# Mutating a minibinder against a YceI family protein

The target is a YceI family protein from Flavobacteriales.

Target sequence: MKRLALLLSFVMLAVTSGMAQTKYITRTAEIYFKSNGEIDDGVEATNAQVATILNGANGEVAFQVLIKAFRFKKALMEEHFNENYMESDQFPKATFTGQVEDFEEIELSAAGSYEVVVNGKMTIHGVTNEVSQKGSLEVLEDGSIRMKTHMLIPCADYGIEIPSVVADKIAKEIDVDIDALLKPVS

Starting minibinder sequence: GALEKLDFIVDSFAPFAKKDPELKKFLKQLREKIKEIKEAGEDSEEGKKIIKEARDIIKEYVKYLKEQNDPANEASPVMLKRLFDIDD

Predicted complex (target, then binder):
Amino acid sequence: MKRLALLLSFVMLAVTSGMAQTKYITRTAEIYFKSNGEIDDGVEATNAQVATILNGANGEVAFQVLIKAFRFKKALMEEHFNENYMESDQFPKATFTGQVEDFEEIELSAAGSYEVVVNGKMTIHGVTNEVSQKGSLEVLEDGSIRMKTHMLIPCADYGIEIPSVVADKIAKEIDVDIDALLKPVS
Amino acid sequence: GALEKLDFIVDSFAPFAKKDPELKKFLKQLREKIKEIKEAGEDSEEGKKIIKEARDIIKEYVKYLKEQNDPANEASPVMLKRLFDIDD
Repeated sequence: MKRLALLLSFVMLAVTSGMAQTKYITRTAEIYFKSNGEIDDGVEATNAQVATILNGANGEVAFQVLIKAFRFKKALMEEHFNENYMESDQFPKATFTGQVEDFEEIELSAAGSYEVVVNGKMTIHGVTNEVSQKGSLEVLEDGSIRMKTHMLIPCADYGIEIPSVVADKIAKEIDVDIDALLKPVS
Repeated sequence: GALEKLDFIVDSFAPFAKKDPELKKFLKQLREKIKEIKEAGEDSEEGKKIIKEARDIIKEYVKYLKEQNDPANEASPVMLKRLFDIDD
């Protein structure tokens, strides 16, 4: 009687524990940045080829960015970005690995919006720093997840030097917007 | 399913392969498995066997990446392991 009811409860729990866990992926996440210097029309870029994964089981996040996929309005600035600032032949990618804080509080089964903190390690220009970044996570009605953040990145934190001859044209801190629309895959 | 995850890996990693012979080899192995899975059918018993072979190739490549201990590659093992639930 009570022992049978306890056994049935264990069986029900074991069955539900075998459910597949969802991953969320995209190859087209977008990173937009601009310098906040005096001249800003040539120092902004977009990369819409960013590969991103979110693990729906635990909130682990990773992305990798091909630096040469950033597009600038001015070809000369794009060349300088790759050759002089990022040294993209030597450091072809930027990467992030991290964890959405308190991920268990997010209900992935229903549409909703959440303010989140993502903690992790960012590698740019061969330099790795720990970061803690606020952003948003939205569960869409079709089951997709949209993650967004705005961050301010000091070039010096990643060993990126701005020559003094152009220092008043290119800010030493870069505004970066990240927008990832992630689709479920089982 | 497995084909979508394998395509994601191949397409996401291909841009970094130009000067990386081990990555080129890994991607070639996965492309071959993708073709075999498509011919066998993803849900068939033979397809499931080939998916397991692809997972083993991924596991060995993750092991290689960890042995290189290159911080610039830290995202790669995470992406690969999480897509296929590889522990270690």

All structures and outcomes here are computed, so each change in binding is a prediction and not a measurement.

## Trial 1: F8R, F16T, L83F

Versus the starting design, our baseline, F8R with F16T and L83F is predicted to bind far worse. In the baseline's first helix, F8 lies against target I25, T26 and R27, and F16 covers target Q64, V65, L66 and K93. From helix 4, L83 meets target I53. The variant cannot be placed reliably, so we have no new contacts to read. Losing both rings and putting a positive charge near R27 could each contribute.

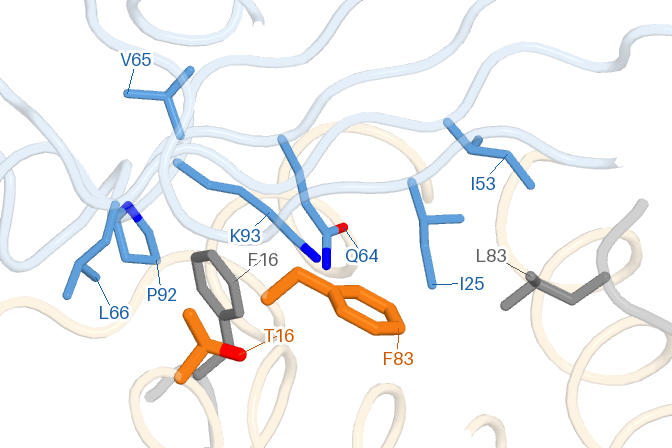
F16T and L83F laid onto the earlier pose near target I53, Q64, L66 and K93, with old side chains gray, new ones orange and target residues blue. Each close-up shows one of several predicted models, with close polar atoms joined by dashes; only those that persist from model to model count as bonds in the text.

## Trial 2: F16N, A75T, L83F

For F16N, A75T and L83F together, predicted binding is far lower, and again the pose is uncertain. Binder A75, in helix 4, normally rests on target T95, where a branched threonine may fit poorly. L83F is common to both variants so far, but neither isolates it.

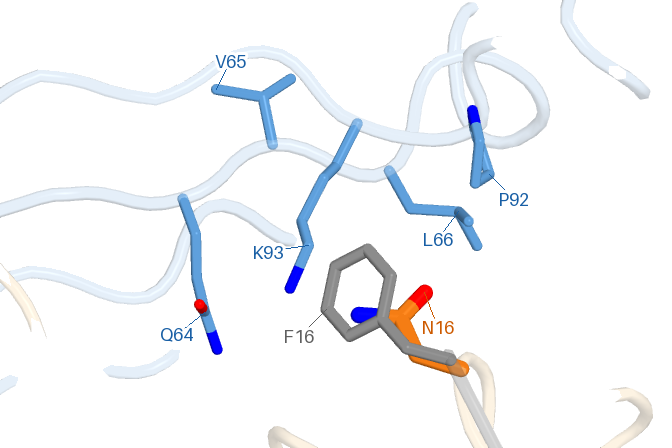
F16N laid onto the earlier pose, beside target Q64, V65, L66 and K93.

## Trial 3: F13A, A75L, D85Q

The F13A, A75L, D85Q variant is modelled to bind far less strongly than the baseline, with no dependable placement. F13 in helix 1 only grazes target Q64, while D85 in the binder's tail forms a salt bridge with target K23. Leucine may crowd target T95, or trimming F13 may loosen the binder itself.

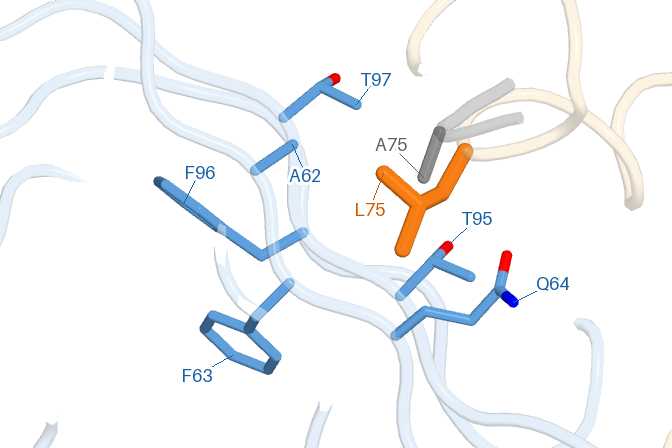
A75L beside target Q64, T95, F96 and T97.

## Trial 4: K5R, K52E, E74A

Against the baseline, K5R with K52E and E74A is predicted to bind better, and all three are carried forward. In helix 1, arginine keeps the lysine's contacts with target V185 and S186, including a backbone hydrogen bond to S186. Position 52 in helix 3 makes no lasting target contact, and position 74 in helix 4 stays peripheral. Target Q64 trades a hydrogen bond with binder S76 for one with the backbone of binder S12. These small shifts do not explain the gain.

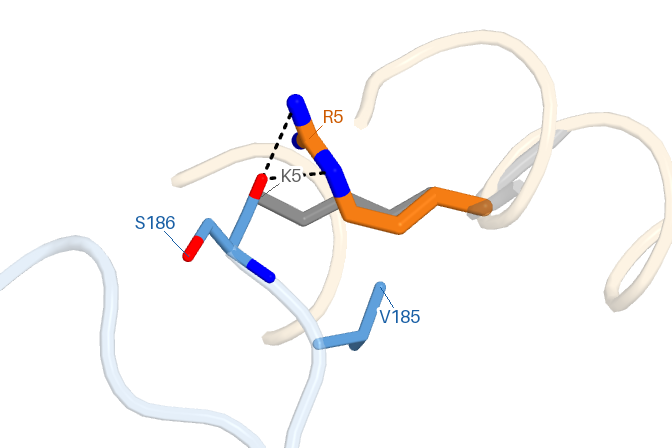
K5R beside target V185 and S186.

## Trial 5: G1S, R5K, M79Q

With G1S, R5K and M79Q, computed binding is far lower. At the binder's N-terminus, S1 makes a backbone hydrogen bond with target S186, and K5 keeps the arginine's contacts. The visible loss is in helix 4, where M79 spans target A51, I53 and Q64 but glutamine holds only I53. I suspect a polar amide suits this largely nonpolar patch poorly.

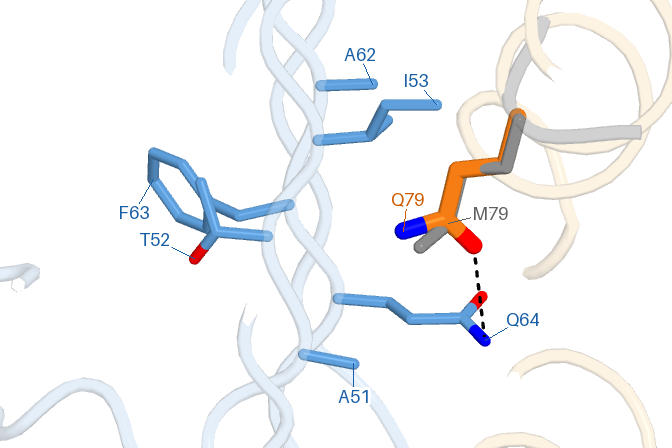
M79Q beside target A51, I53, A62 and Q64.

## Trial 6: F8L, F16W, A75S, M79S

The F8L, F16W, A75S, M79S variant is expected to bind far less strongly than the baseline, and its position on the target is unresolved. Both interface helices change at once: F8 and M79 shrink, F16 grows, and A75 gains a hydroxyl. Lost nonpolar contact is a plausible cause, but we cannot single out a mutation.

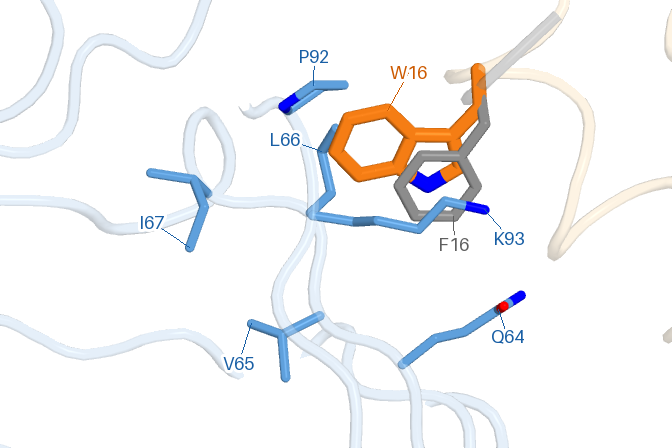
F16W laid onto the earlier pose, beside target Q64, L66, P92 and K93.

## Trial 7: R5M

Compared with the baseline, R5M is predicted to bind worse. Methionine still touches target V185, but loses the contact with S186 and the hydrogen bond to its backbone. Its side chain has no donor, so the likely cost is a polar contact lost with nothing gained in its place.

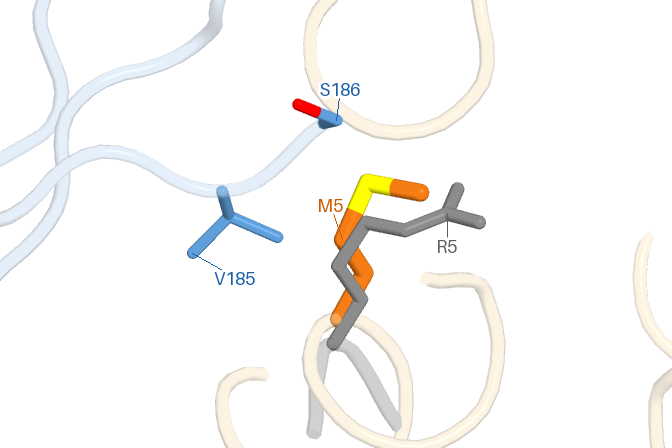
R5M beside target V185 and S186.

## Trial 8: S76M

For S76M, predicted binding is higher, and this becomes the baseline. The serine in helix 4 only brushes target Q64 and K93, whereas methionine settles against Q64. Binder F13 also closes on Q64, and binder M79 picks up target F63. The longer, flexible side chain probably fills spare room over this strand. As a lone mutation, it earns the credit.

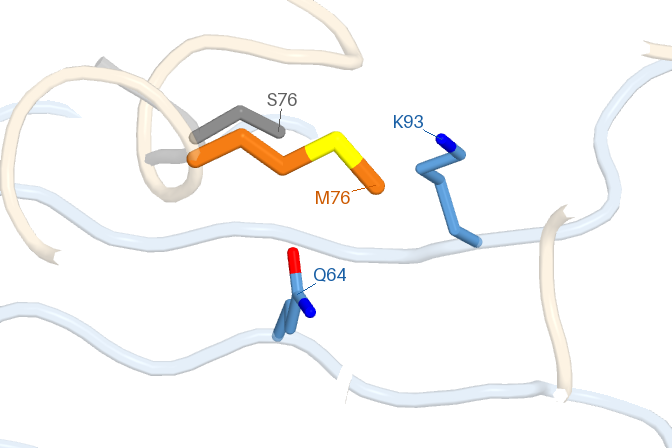
S76M beside target Q64 and K93.

## Trial 9: R5M, D11E, A72N, R82T

The R5M, D11E, A72N, R82T variant is modelled to bind more strongly than the baseline and replaces it. M5 again lacks the hydrogen bond to target S186, but now reaches target K23 as well as V185. E11 in helix 1 still touches target R27, without the aspartate's salt bridge, and loop residue N72 stays marginal. In helix 4, T82 gives up the arginine's salt bridge with target E60 and sits against target I53 and N55. Binder P15 gains target L66, while binder M79 leaves Q64.

Closer packing may outweigh the lost ion pairs, which often contribute little when exposed to water. R5M was unfavorable alone, so either its new surroundings suit it or the other mutations cover its cost.

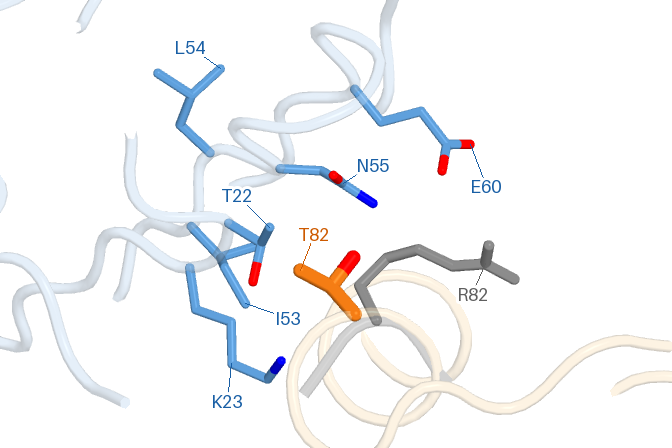
R82T beside target I53, N55 and E60.

## Trial 10: F8P, E11D, V78L, D85L

Versus the baseline, F8P with E11D, V78L and D85L is predicted to bind far worse. Proline keeps only a glancing contact with target I25, abandons T26 and R27, and probably distorts helix 1. Consistent with that, binder E4 and P15 lose target V185 and L66. D11 regains the salt bridge with target R27, L78 in helix 4 adds target E60 to A62 and T97, and L85 leans on target K23 without pairing charges. The added contacts evidently do not compensate.

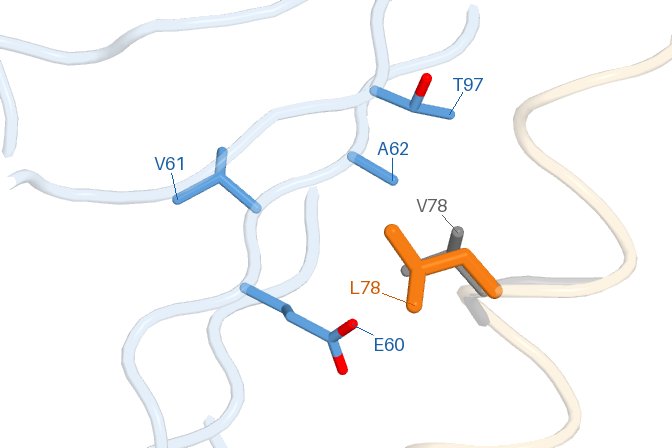
V78L beside target E60, A62 and T97.

## Trial 11: D85G

With D85G, computed binding holds about steady, and the baseline stays. Glycine loses the salt bridge and any lasting contact with target K23, while binder M79 regains target Q64. This ion pair on the binder's tail appears dispensable.

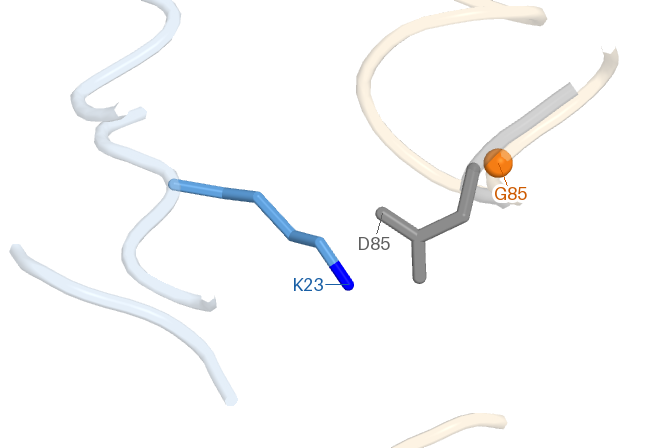
D85G beside target K23.

## Trial 12: F16L, P71T, T82Q

The F16L, P71T, T82Q variant is expected to bind less strongly than the baseline. L16 keeps target L66 and K93 but exchanges Q64 for P92. In the loop before helix 4, P71T loses a backbone hydrogen bond to target T95, perhaps because proline was holding the loop in shape. Q82 keeps target I53 and swaps N55 for E60. Binder F8 gains I53 and M79 regains Q64, so the contacts give no clear culprit.

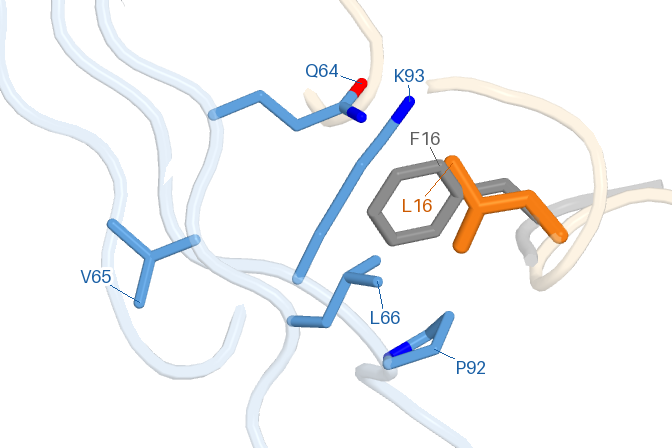
F16L beside target Q64, L66, P92 and K93.

## Trial 13: E11D, F13L, L83Q, D85N

Against the baseline, E11D with F13L, L83Q and D85N is predicted to bind far worse. Positions 11 and 13 keep similar contacts with target R27 and Q64, respectively. Q83 still meets target I53, and both it and N85 hydrogen-bond with target K23, Q83 through a backbone atom. Binder P15 and M79, however, lose target L66 and F63. Since D85 was dispensable alone, I suspect the polar amide against I53, or poorer internal packing around L13.

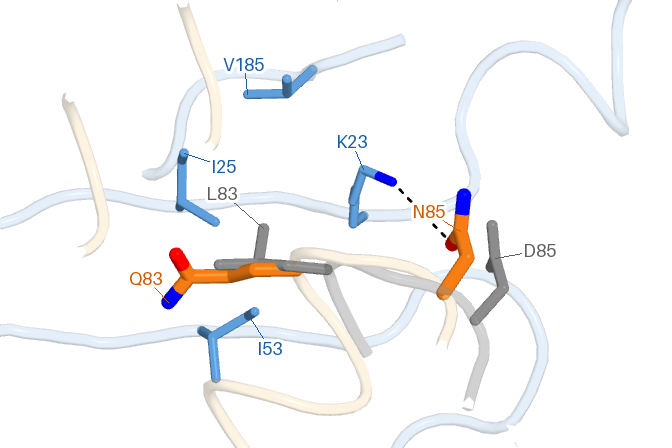
L83Q and D85N beside target K23, I25 and I53.

## Trial 14: M5I, F8M, N73G, T82V

For M5I, F8M, N73G and T82V together, predicted binding is lower. I5 and V82 keep their predecessors' partners. M8 holds target I25 and reaches V185 but leaves T26 and R27, and G73 loses the loop's hydrogen bond to target K93. Binder L83 gains I25, while E4 and P15 lose target V185 and L66. The missing ring and hydrogen bond are the likeliest costs.

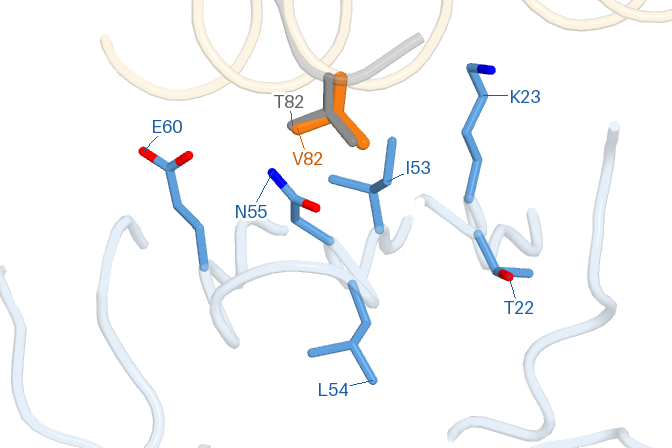
T82V beside target I53, N55 and E60.

## Trial 15: F16A, K19P, N72L

The F16A, K19P, N72L variant is modelled to bind about as strongly as the baseline, which is retained. A16 keeps only target K93, and P19, in the loop after helix 1, drops a faint contact with target D89. L72 now lies against K93 and makes a backbone hydrogen bond with it. Binder P71 and A75 gain target T123 and Q64, though M79 loses F63. These gains may offset the missing ring, so we should be wary of blaming earlier losses on position 16 alone.

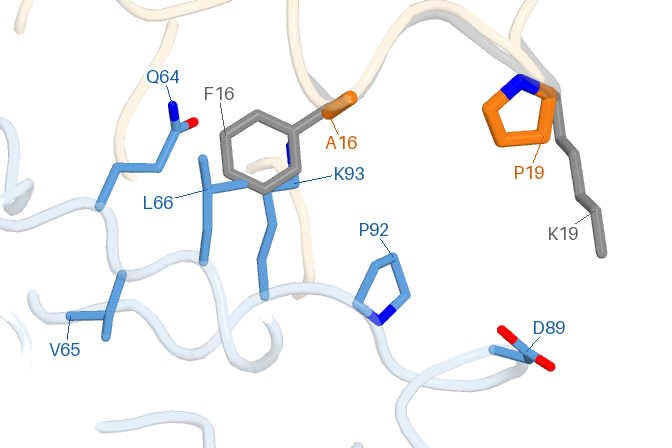
F16A and K19P beside target Q64, L66, D89 and K93.

## Trial 16: M79F

Versus the baseline, M79F is predicted to bind about equally well, and it is not kept. The ring preserves contacts with target A51, I53, A62 and F63 and adds T52. Binder E11, S12 and N72 gain interactions with target R27 or K93, while P15 loses L66. The patch seems to accept either large nonpolar side chain.

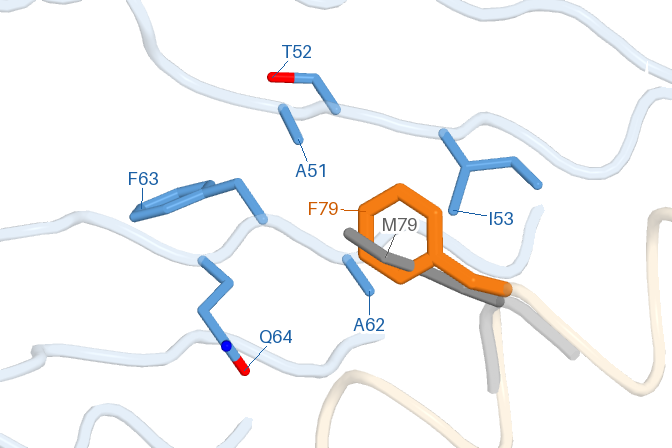
M79F beside target A51, T52, I53, A62 and F63.

## The final design

The best design comes from trial 9 and carries K5M, D11E, K52E, A72N, E74A, S76M and R82T. It is predicted to bind far better than the start, with a confidently modelled interface.

Final sequence: GALEMLDFIVESFAPFAKKDPELKKFLKQLREKIKEIKEAGEDSEEGKKIIEEARDIIKEYVKYLKEQNDPNNAAMPVMLKTLFDIDD

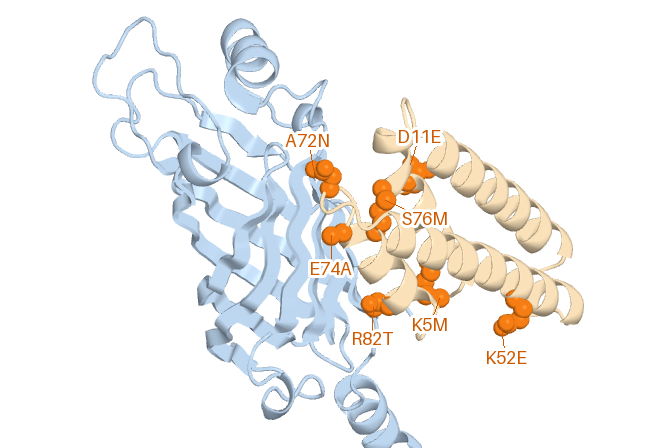
The whole final complex, with the target pale blue, the binder pale orange and side chains that differ from the start as orange spheres.

## What this target wants

The predictions favor mostly nonpolar side chains from helices 1 and 4 lying across the target's strands. The clearest single gain is methionine at binder position 76, against target Q64. Position 79 takes methionine or phenylalanine over target A51, I53, A62 and F63, and variants with a polar residue there fare far worse.

They also favor keeping binder F8 over target I25 to R27, a small A75 against target T95, and L83 against target I53. Every variant that changes these loses ground, though always alongside other mutations. The same caveat applies to the binder's P71 and N73, which hydrogen-bond to target T95 and K93. Binder F16 is a reasonable choice over target L66 and K93, but alanine is tolerated together with K19P and N72L.

At the edges, the best design places a short T82 against target I53 and N55, and M5 near target V185, although methionine there depends on context. The predictions argue against proline at position 8, against making the nonpolar contacts polar, and against counting on extra salt bridges, since the best design does without those to target R27 and E60 and can spare the one to K23.